Client: What surface does this antibody Fv cover on ADP-ribosylation factor-like protein 1 from Protostomia?

Consultant: It spans an early helix and the loop after it, a neighbouring strand and turn, and part of the C-terminal helix. Every structure and outcome here reflects a model's prediction of the interface, with no laboratory measurement behind it.

Client: The target sequence is: MKVLLVDEYRSVVGGFNTRAGVYSYFKSLFGYREMRILILGLDGAGKTTILYRLQVGEVVTTIPTIGFNVEQVTYKNLTFQVWDLGGQTSIRPYWRCYYSNTDAIIYVVDSSDRDRIGISKEELLAMLKEEELRDAILVILANKQDMKNCMSVAEVHRALGLENLKDRTFQIFKTSAKEGEGLNDSMDWLSNALQSKL

The starting design is: VH: EVQLVESGGGLVKPGGSLKLSCAASGFDFSRYGMSWVRQSPEKRLEWVAEVYGTTGLKYYPDTLTGRFTISRDNAKNTLYLEMTSLRSEDTAMYYCASYIGYEDYWGQGTLVTVSA VL: DIVMTQSPSSLAVSVGEKVTMSCRSSQSLLIKSKNINLLAWFQQKPGQSPKMLIYWASNRASGVPDRFTGSGSGTDFTLTISSVQAEDLAVYYCKQGLDDETFGGGTKLEIK

Co-folded model of the target and the binder:
């Protein structure tokens, strides 16, 4: 399957120069320092669509020794890595290989998937206990808000138990990756939070 | 203190080659991108190349693609620019530079003269 | 490439005078979602490397005196020196950071 051409993606998202847009802003904010960002969540949450809407570059898929896929895009000083949470306990140690030097986590939740929100909470909390992720900025995307009868942001916040997080810089955002809503606000917040972290 | 020191410039004939070096110190070199910027005798500034540390990704302006190769050796904290097929219009002062914590850092420059 | 055009190419003023110089880009440099213009001003004193004075069109870099002010948005930008000092003898460059960085041709400031 071919990746959409960058110009076609830009026409859907509207208005940015596809190679210069969000990346140029991040370069201006953070200079040449390399930044590593994880995009995580259960399968089907919309992580890959979000990655494409960031307009960073071409996605490269890597398959580690045991069956989970890491999607990665790197452009200049930015690296995004994406994989599905959940699955067999035997593969989870291999996730730790990707936690080192992580500056931020974007945690994506399917707001229409009430059946799995409890699993999404468990995966989030387990991930936040990892020592390598202690200092990472957390952004939660309540995604798929375009779906009929989806959970509100307040419902997602409560279902994930976010009121109980302490000593962690985080924020939750309403998004629809399909319709391109909310992503700019979340990236604006993330860039400011990363700047404050020094 | 951040320091960048270029070397390797000199006089070369058209069609020749040179390899410039930039020694870096005072920061975690492998975590930052590095660039080359040149300044013509007419004082025009032009970005020439950049390279990122952990990924090794390289970027060039469209007008210069193919003749210049940027590279780095993170073990030696050294940035390189290999220039081939040199032309008189490549005569310039070549600076290495980086942007660290919202501050720019430049070396003193190394002069390349391309003349018959 | 985004073309950056500076004017004037040179000017000469006495110490204490106000100086204004212009930079125009062939495309808008405004990132609408952040309301930030990706335009920087650099100063290059004789015999020295360039040094950033202003980033995001109007933010002074560390250690830059208050007499330097950047303004403008979109395609039109201005650097103002409110009371020129002898040490301000330099060439001033604008640079866009939106795509494949390009510099303006420079404005040479001379002190009478």
């Amino acid at each position: 399957m071919k990746v959409l051409l960058v110009d076609e993606y830009r026409s859907v998202v509207g208005g940015f120069n596809t190679r210069a847009g969000v990346y140029s802003y991040f370069k201006s904010l953070f200079g040449y320092r390399e930044m590593r960002i994880l995009i995580l969540g259960l399968d089907g949450a919309g992580k890959t669509t979000i990655l494409y809407r960031l307009q960073v570059g071409e996605v490269v898929t890597t398959i580690p020794t045991i069956g989970f896929n890491v999607e990665q895009v790197t452009y200049k000083n930015l690296t995004f890595q994406v994989w599905d949470l959940g699955g067999q306990t035997s593969i989870r140690p291999y996730w730790r290989c990707y936690y080192s030097n992580t500056d931020a986590i974007i945690y994506v939740v399917d707001s229409s998937d009430r059946d799995r929100i409890g699993i999404s909470k468990e995966e989030l909390l387990a991930m936040l206990k990892e020592e390598e992720l202690r200092d990472a900025i957390l952004v939660i995307l309540a995604n798929k808000q375009d779906m009929k009868n989806c959970m509100s942001v307040a419902e997602v916040h409560r279902a994930l138990g976010l009121e109980n997080l302490k000593d962690r810089t985080f924020q939750i955002f309403k998004t629809s990756a399909k319709e391109g809503e909310g992503l700019n606000d979340s990236m604006d917040w993330l860039s400011n939070a990363l700047q404050s972290k020094l | 203190e951040v320091q960048l020191v270029e070397s390797g410039g000199g006089l070369v004939k058209p069609g020749g080659s040179l390899k410039l070096s930039c020694a870096a110190s005072g920061f975690d070199f492998s975590r930052y991108g590095m660039s080359w910027v040149r300044q013509s005798p007419e004082k025009r500034l032009e970005w020439v190349a950049e390279v990122y540390g952990t990924t090794g990704l390289k970027y060039y302006p469209d007008t210069l693609t193919g003749r210049f190769t940027i590279s780095r050796d993170n073990a030696k904290n050294t940035l390189y620019l290999e220039m081939t097929s040199l032309r008189s219009e490549d005569t310039a002062m070549y600076y290495c530079a980086s942007y660290i914590g919202y501050e720019d850092y430049w070396g003193q420059g190394t002069l390349v003269t391309v003349s018959a | 490439d985004i073309v950056m055009t500076q004017s004037p190419s040179s000017l000469a003023v006495s110490v204490g005078e106000k100086v204004t110089m212009s930079c125009r880009s062939s495309q808008s440099l405004l990132i609408k979602s952040k309301n930030i213009n990706l335009l920087a001003w650099f100063q290059q004193k004789p015999g020295q490397s360039p040094k950033m004075l202003i980033y995001w069109a109007s933010n002074r870099a560390s250690g830059v005196p208050d007499r330097f002010t950047g303004s403008g948005s979109g395609t039109d930008f201005t650097l103002t020196i409110s009371s020129v000092q002898a040490e301000d003898l330099a060439v001033y460059y604008c640079k866009q950071g939106l795509d494949d960085e390009t510099f303006g041709g420079g404005t040479k400031l001379e002190i009478k």

Consultant: Numbering runs sequentially along each chain, without an antibody scheme. Initially, the VH loops meet the target's Gly31 to Glu34 and Thr74 to Asn77, while VL lies along its Ser24 to Leu29 and reaches its Asp188. Each mutant is built on the running best and compared with it.

Client: What happens with VH R31I and Y99L?

Consultant: The modelled interface deteriorates sharply. Originally, Arg31 in CDR-H1 and Tyr99 in CDR-H3 form backbone hydrogen bonds with target Glu34 and Tyr32, respectively. Isoleucine removes a like charge near target Arg33, yet the mutant has no reliable placement, and either replacement could be responsible.

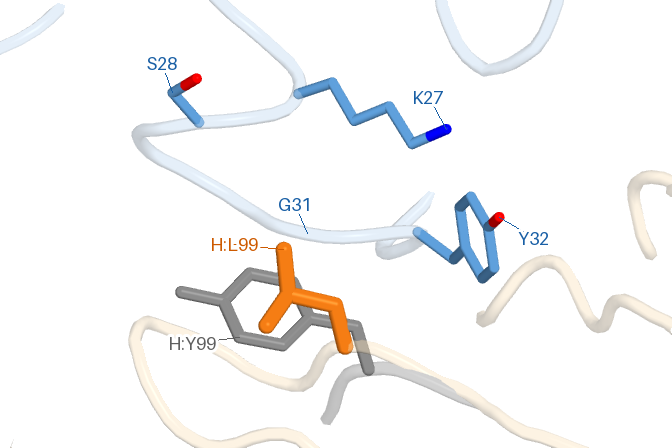
VH Y99L near target Gly31 and Tyr32, with the old side chain gray, the new one orange and target residues blue. Only one of the repeated predictions is pictured each time, with dashes for its possible hydrogen bonds; the text counts only contacts that most of the models share.

Client: And VH Y102D?

Consultant: It scores below the running best, still the starting design. This CDR-H3 tyrosine rests against target Leu29, and with aspartate the docking becomes uncertain. A short, charged side chain is probably a poor partner for leucine.

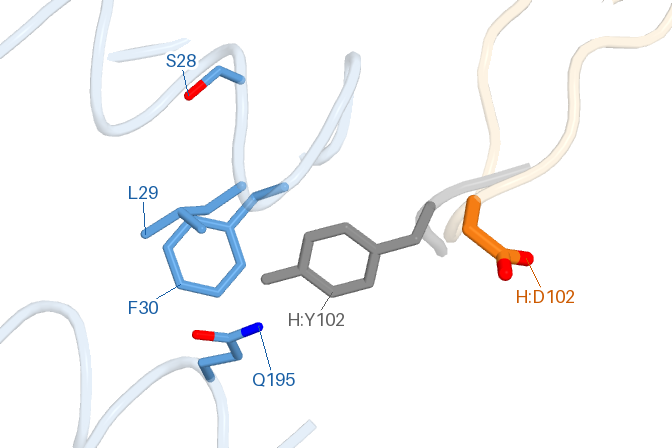
VH Y102D beside target Ser28, Leu29, Phe30 and Gln195.

Client: How about VL I31V with S33A?

Consultant: The modelled interface improves, and both are carried forward. In CDR-L1, Val31 settles against target Tyr25, where isoleucine has no stable contact. Position 33 goes from grazing target Asn184 to grazing Tyr25 and Asp188. Elsewhere, VL Asp100 gains a salt bridge to target Lys76. Smaller nonpolar side chains may seat the loop better, though neither is tested alone.

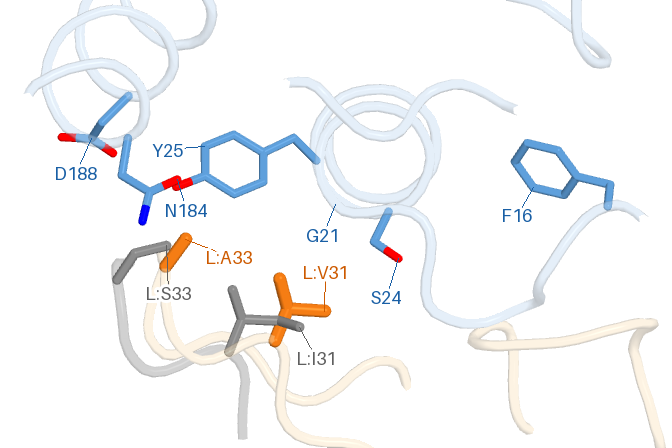
VL I31V and S33A near target Ser24, Tyr25, Asn184 and Asp188.

Client: What do VH G33L and Y99F do?

Consultant: This mutant scores far below the running best. Gly33 in CDR-H1 hydrogen-bonds backbone to backbone with target Tyr32, which VH Tyr99 also leans on. Afterwards no dependable arrangement emerges. Leucine's bulk or the missing hydroxyl could be the cause.

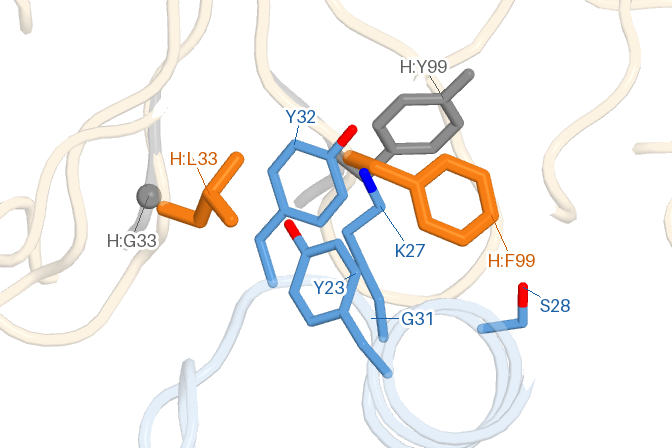
VH Y99F and G33L around target Lys27, Gly31 and Tyr32.

Client: What about VH G53S and T55R with VL G97S?

Consultant: Together they score above the running best and take its place. In CDR-H2, Ser53 makes a backbone hydrogen bond to target Glu34, which glycine only brushes. Arg55 trades threonine's packing on target Thr74 for glancing contacts with Val59, Thr61, Gln72 and Thr74. VL position 97, in CDR-L3, skims target Lys27 either way. The hydrogen bond plausibly helps, but the credit is shared.

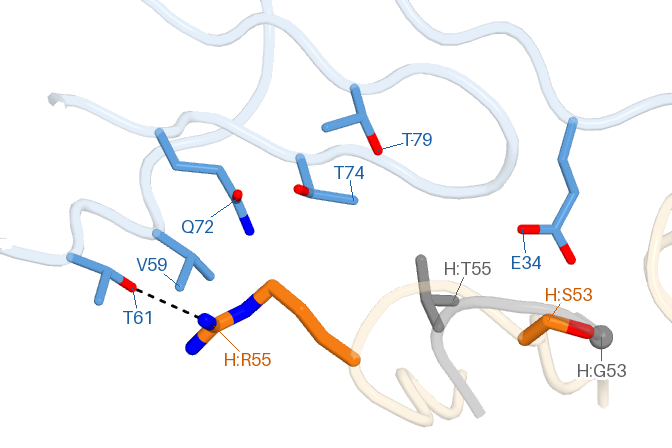
VH T55R and G53S near target Glu34, Gln72 and Thr74.

Client: And VH A97I with VL W56F?

Consultant: The modelled interface deteriorates badly, leaving no trustworthy pose. VH Ala97, at the base of CDR-H3, lies just within reach of target Tyr32. VL Trp56, in CDR-L2, covers target Ser28 and Leu29 and hydrogen-bonds to the Ser28 backbone. Phenylalanine lacks that donor, and isoleucine may crowd the loop's base, so both are suspects.

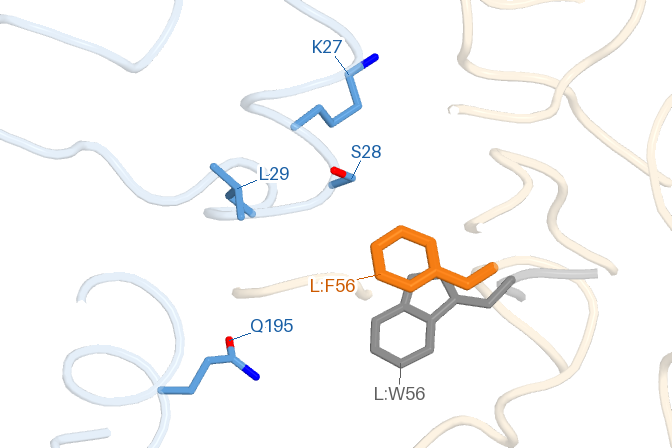
VL W56F beside target Ser28 and Leu29.

Client: How does VH R55K fare?

Consultant: It scores about level with the running best, so arginine stays. Lysine still brushes target Gln72 and Thr74 but no longer reaches Val59 or Thr61. Both side chains are flexible and positive, and those fleeting contacts seem to matter little.

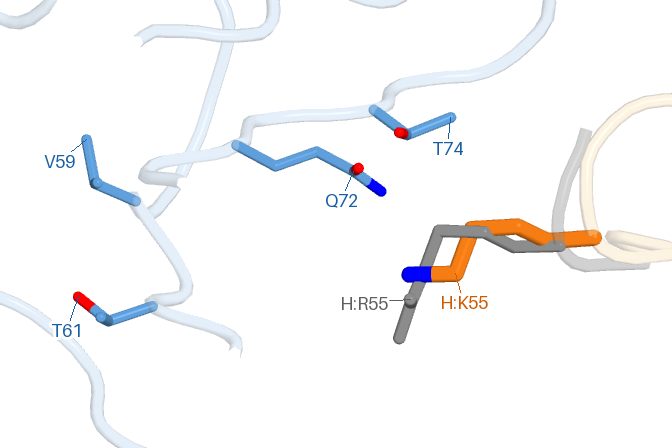
VH R55K near target Val59, Thr61, Gln72 and Thr74.

Client: What comes of VH G33Q and Y59K?

Consultant: The pair falls far below the running best. Gln33 keeps the backbone bond to target Tyr32 and adds packing, so a larger residue can fit there. In CDR-H2, Tyr59 lies against target Tyr75 and Lys76 and hydrogen-bonds to the Lys76 backbone, whereas Lys59 holds nothing steadily. VH Glu50 also loses its salt bridge to Lys76. Putting a positive charge near that lysine may be the problem, although Gln33 could contribute.

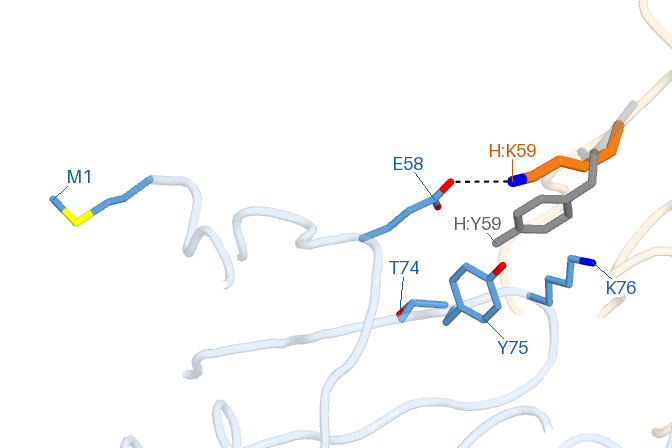
VH Y59K near target Thr74, Tyr75 and Lys76.

Client: And VL L38N?

Consultant: With this replacement the modelled interface improves, giving a new running best. Leucine in CDR-L1 only packs against target Ser28. Asparagine keeps that contact and adds a hydrogen bond, so an amide seems better suited to this polar spot. The binder also shifts: VL Asp99 gains a hydrogen bond to target Tyr23, while VH Tyr102 loses one to target Gln195. The benefit may therefore be more than local.

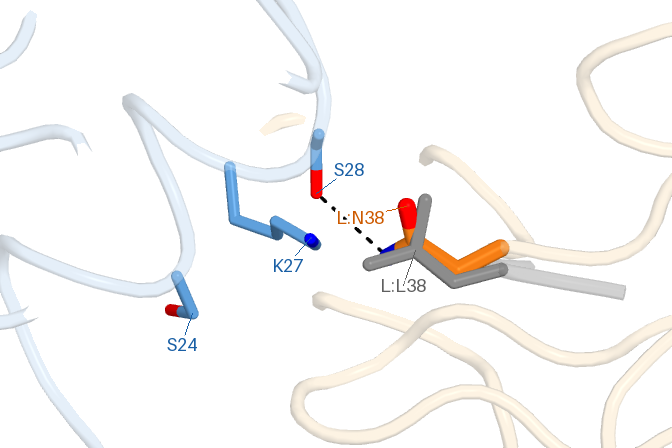
VL L38N beside target Ser24, Lys27 and Ser28.

Client: What does VH G101T do?

Consultant: The modelled interface is essentially unchanged, and glycine remains. In CDR-H3, it only skims target Ser28 to Gly31, while threonine hydrogen-bonds to the backbone of Leu29 and Phe30. However, VL Asp99 loses its bond to target Tyr23, perhaps cancelling the gain.

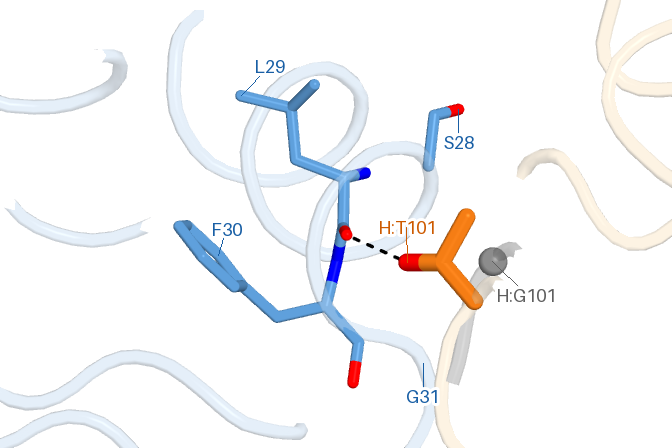
VH G101T alongside target Ser28, Leu29, Phe30 and Gly31.

Client: How about VH Y52F and K58S with VL D99Y?

Consultant: The modelled interface deteriorates steeply. In CDR-H2, Phe52 retains tyrosine's packing on target Glu34, Lys76 and Asn77 and adds Tyr32, while position 58 has no lasting contact either way. VL Asp99, in CDR-L3, hydrogen-bonds to target Tyr23 and Tyr75 and forms a salt bridge with Lys76. Tyrosine gives these up for contacts with target Arg19 and Lys27. Losing the carboxylate is the likeliest explanation, though it is not isolated.

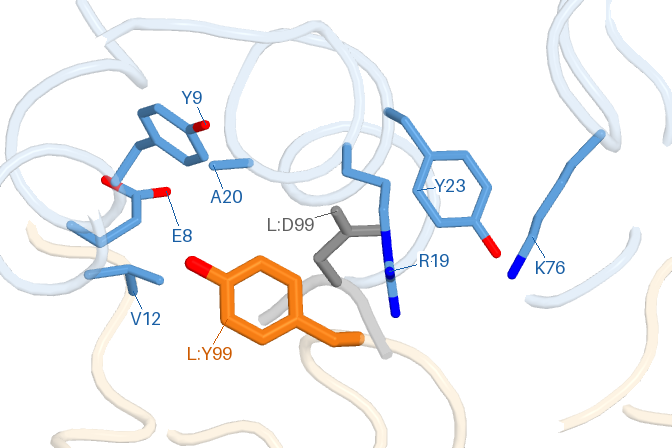
VL D99Y near target Arg19, Tyr23 and Lys76.

Client: And VH S53R?

Consultant: It scores far below the running best. Arginine might be expected to pair with target Glu34, but it finds no steady partner, and both this position and VH Thr54 lose their backbone hydrogen bonds to that glutamate. Since glycine and serine are accommodated, this turn probably needs a small residue.

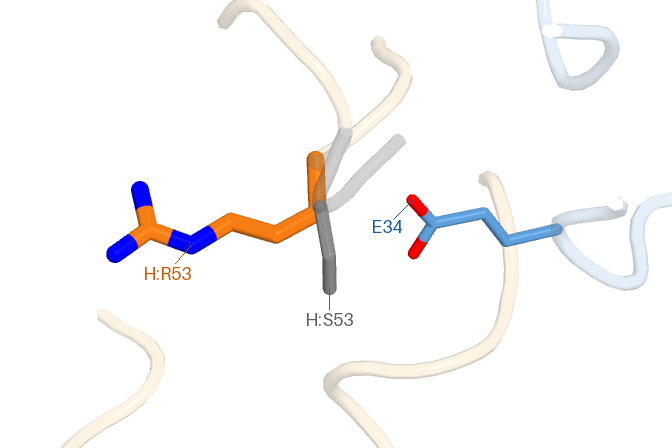
VH S53R beside target Glu34.

Client: What about VH G56I and Y99K with VL S97K?

Consultant: That combination lands far below the running best, with no convincing docking. VH Gly56 in CDR-H2 has no regular contact, and VL Ser97 only grazes target Lys27. VH Tyr99 packs against target Gly31 and Tyr32. Losing its ring, placing lysine near Lys27 or stiffening CDR-H2 could each hurt.

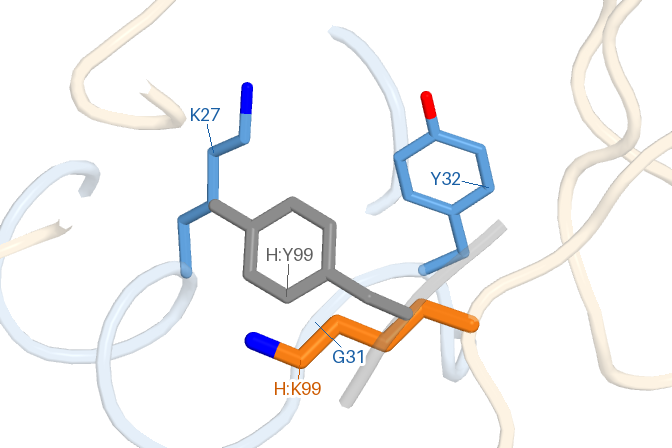
VH Y99K near target Lys27, Gly31 and Tyr32.

Client: What happens with VH G33L and VL V31L?

Consultant: The modelled interface deteriorates heavily, and the binder's position becomes uncertain. Beforehand, VH Gly33 bonds to the backbone of target Tyr32, and VL Val31 lightly touches target Ser24, Tyr25 and Ser28. Both mutants containing VH Leu33 lose their pose, which casts suspicion on it, but each has another replacement. Size alone cannot explain this, since glutamine keeps the backbone bond.

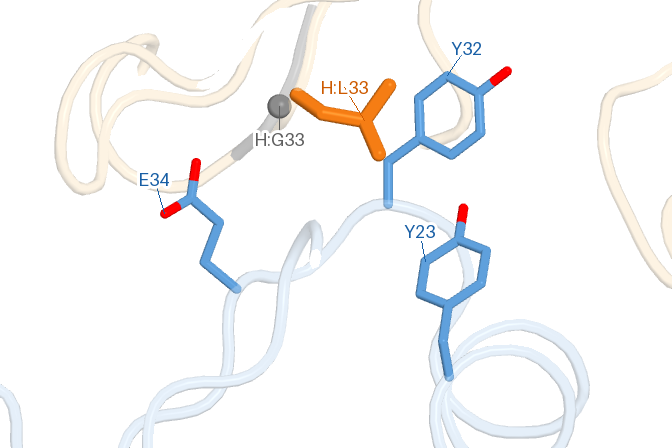
VH G33L near target Tyr23, Tyr32 and Glu34.

Client: And VH R31D, E50Y and G56L?

Consultant: These score far below the running best and yield no credible complex. Although VH Arg31 sits near target Arg33, it now forms a salt bridge with target Asp103, which aspartate would repel. VH Glu50, in CDR-H2, hydrogen-bonds to target Tyr32 and pairs with Lys76, and tyrosine cannot supply its charge. Leu56 replaces a glycine with no steady contact. Disrupted charge pairing is plausible, but the effects cannot be separated.

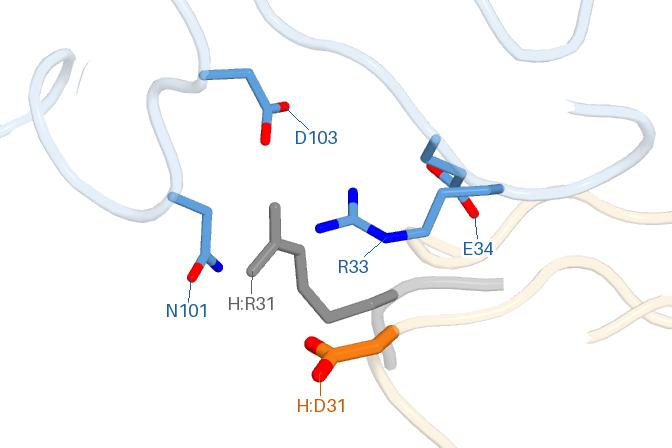
VH R31D, laid onto the earlier design's pose, near target Arg33, Glu34, Asn101 and Asp103.

Client: Which design is best overall?

Consultant: The one carrying VH G53S and T55R with VL I31V, S33A, L38N and G97S. It scores far above the start, and its interface is confidently predicted, though actual binding is unknown.

Its sequence is: VH: EVQLVESGGGLVKPGGSLKLSCAASGFDFSRYGMSWVRQSPEKRLEWVAEVYSTRGLKYYPDTLTGRFTISRDNAKNTLYLEMTSLRSEDTAMYYCASYIGYEDYWGQGTLVTVSA VL: DIVMTQSPSSLAVSVGEKVTMSCRSSQSLLVKAKNINNLAWFQQKPGQSPKMLIYWASNRASGVPDRFTGSGSGTDFTLTISSVQAEDLAVYYCKQSLDDETFGGGTKLEIK

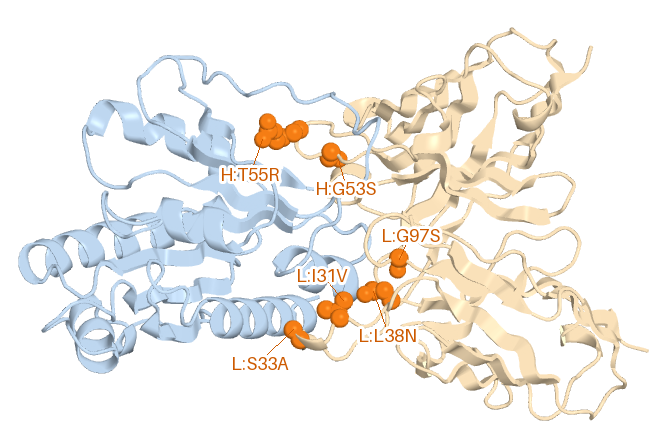
The final complex, with the target pale blue, the binder pale orange and side chains that differ from the start as orange spheres.

Client: So what does this target want from a binder?

Consultant: The predictions favor backbone pairing with target Tyr32 and Glu34, supplied by VH Arg31, Gly33 and Tyr99, with a small residue at VH 53. Around target Lys76 they favor carboxylates at VH 50, VL 99 and VL 100, plus tyrosine at VH 59. Along the early helix, they favor asparagine at VL 38 for Ser28, tryptophan at VL 56 for Ser28 and Leu29, and small nonpolar residues at VL 31 and 33 near Tyr25. VL Lys34 pairs with target Asp188 throughout the start and final models, though it is never varied.

The clearest things to avoid are arginine at VH 53 and aspartate at VH 102. Leucine at VH 33, replacing VH Tyr99 and removing the acids around target Lys76 also look unfavorable, though that evidence comes from combined replacements.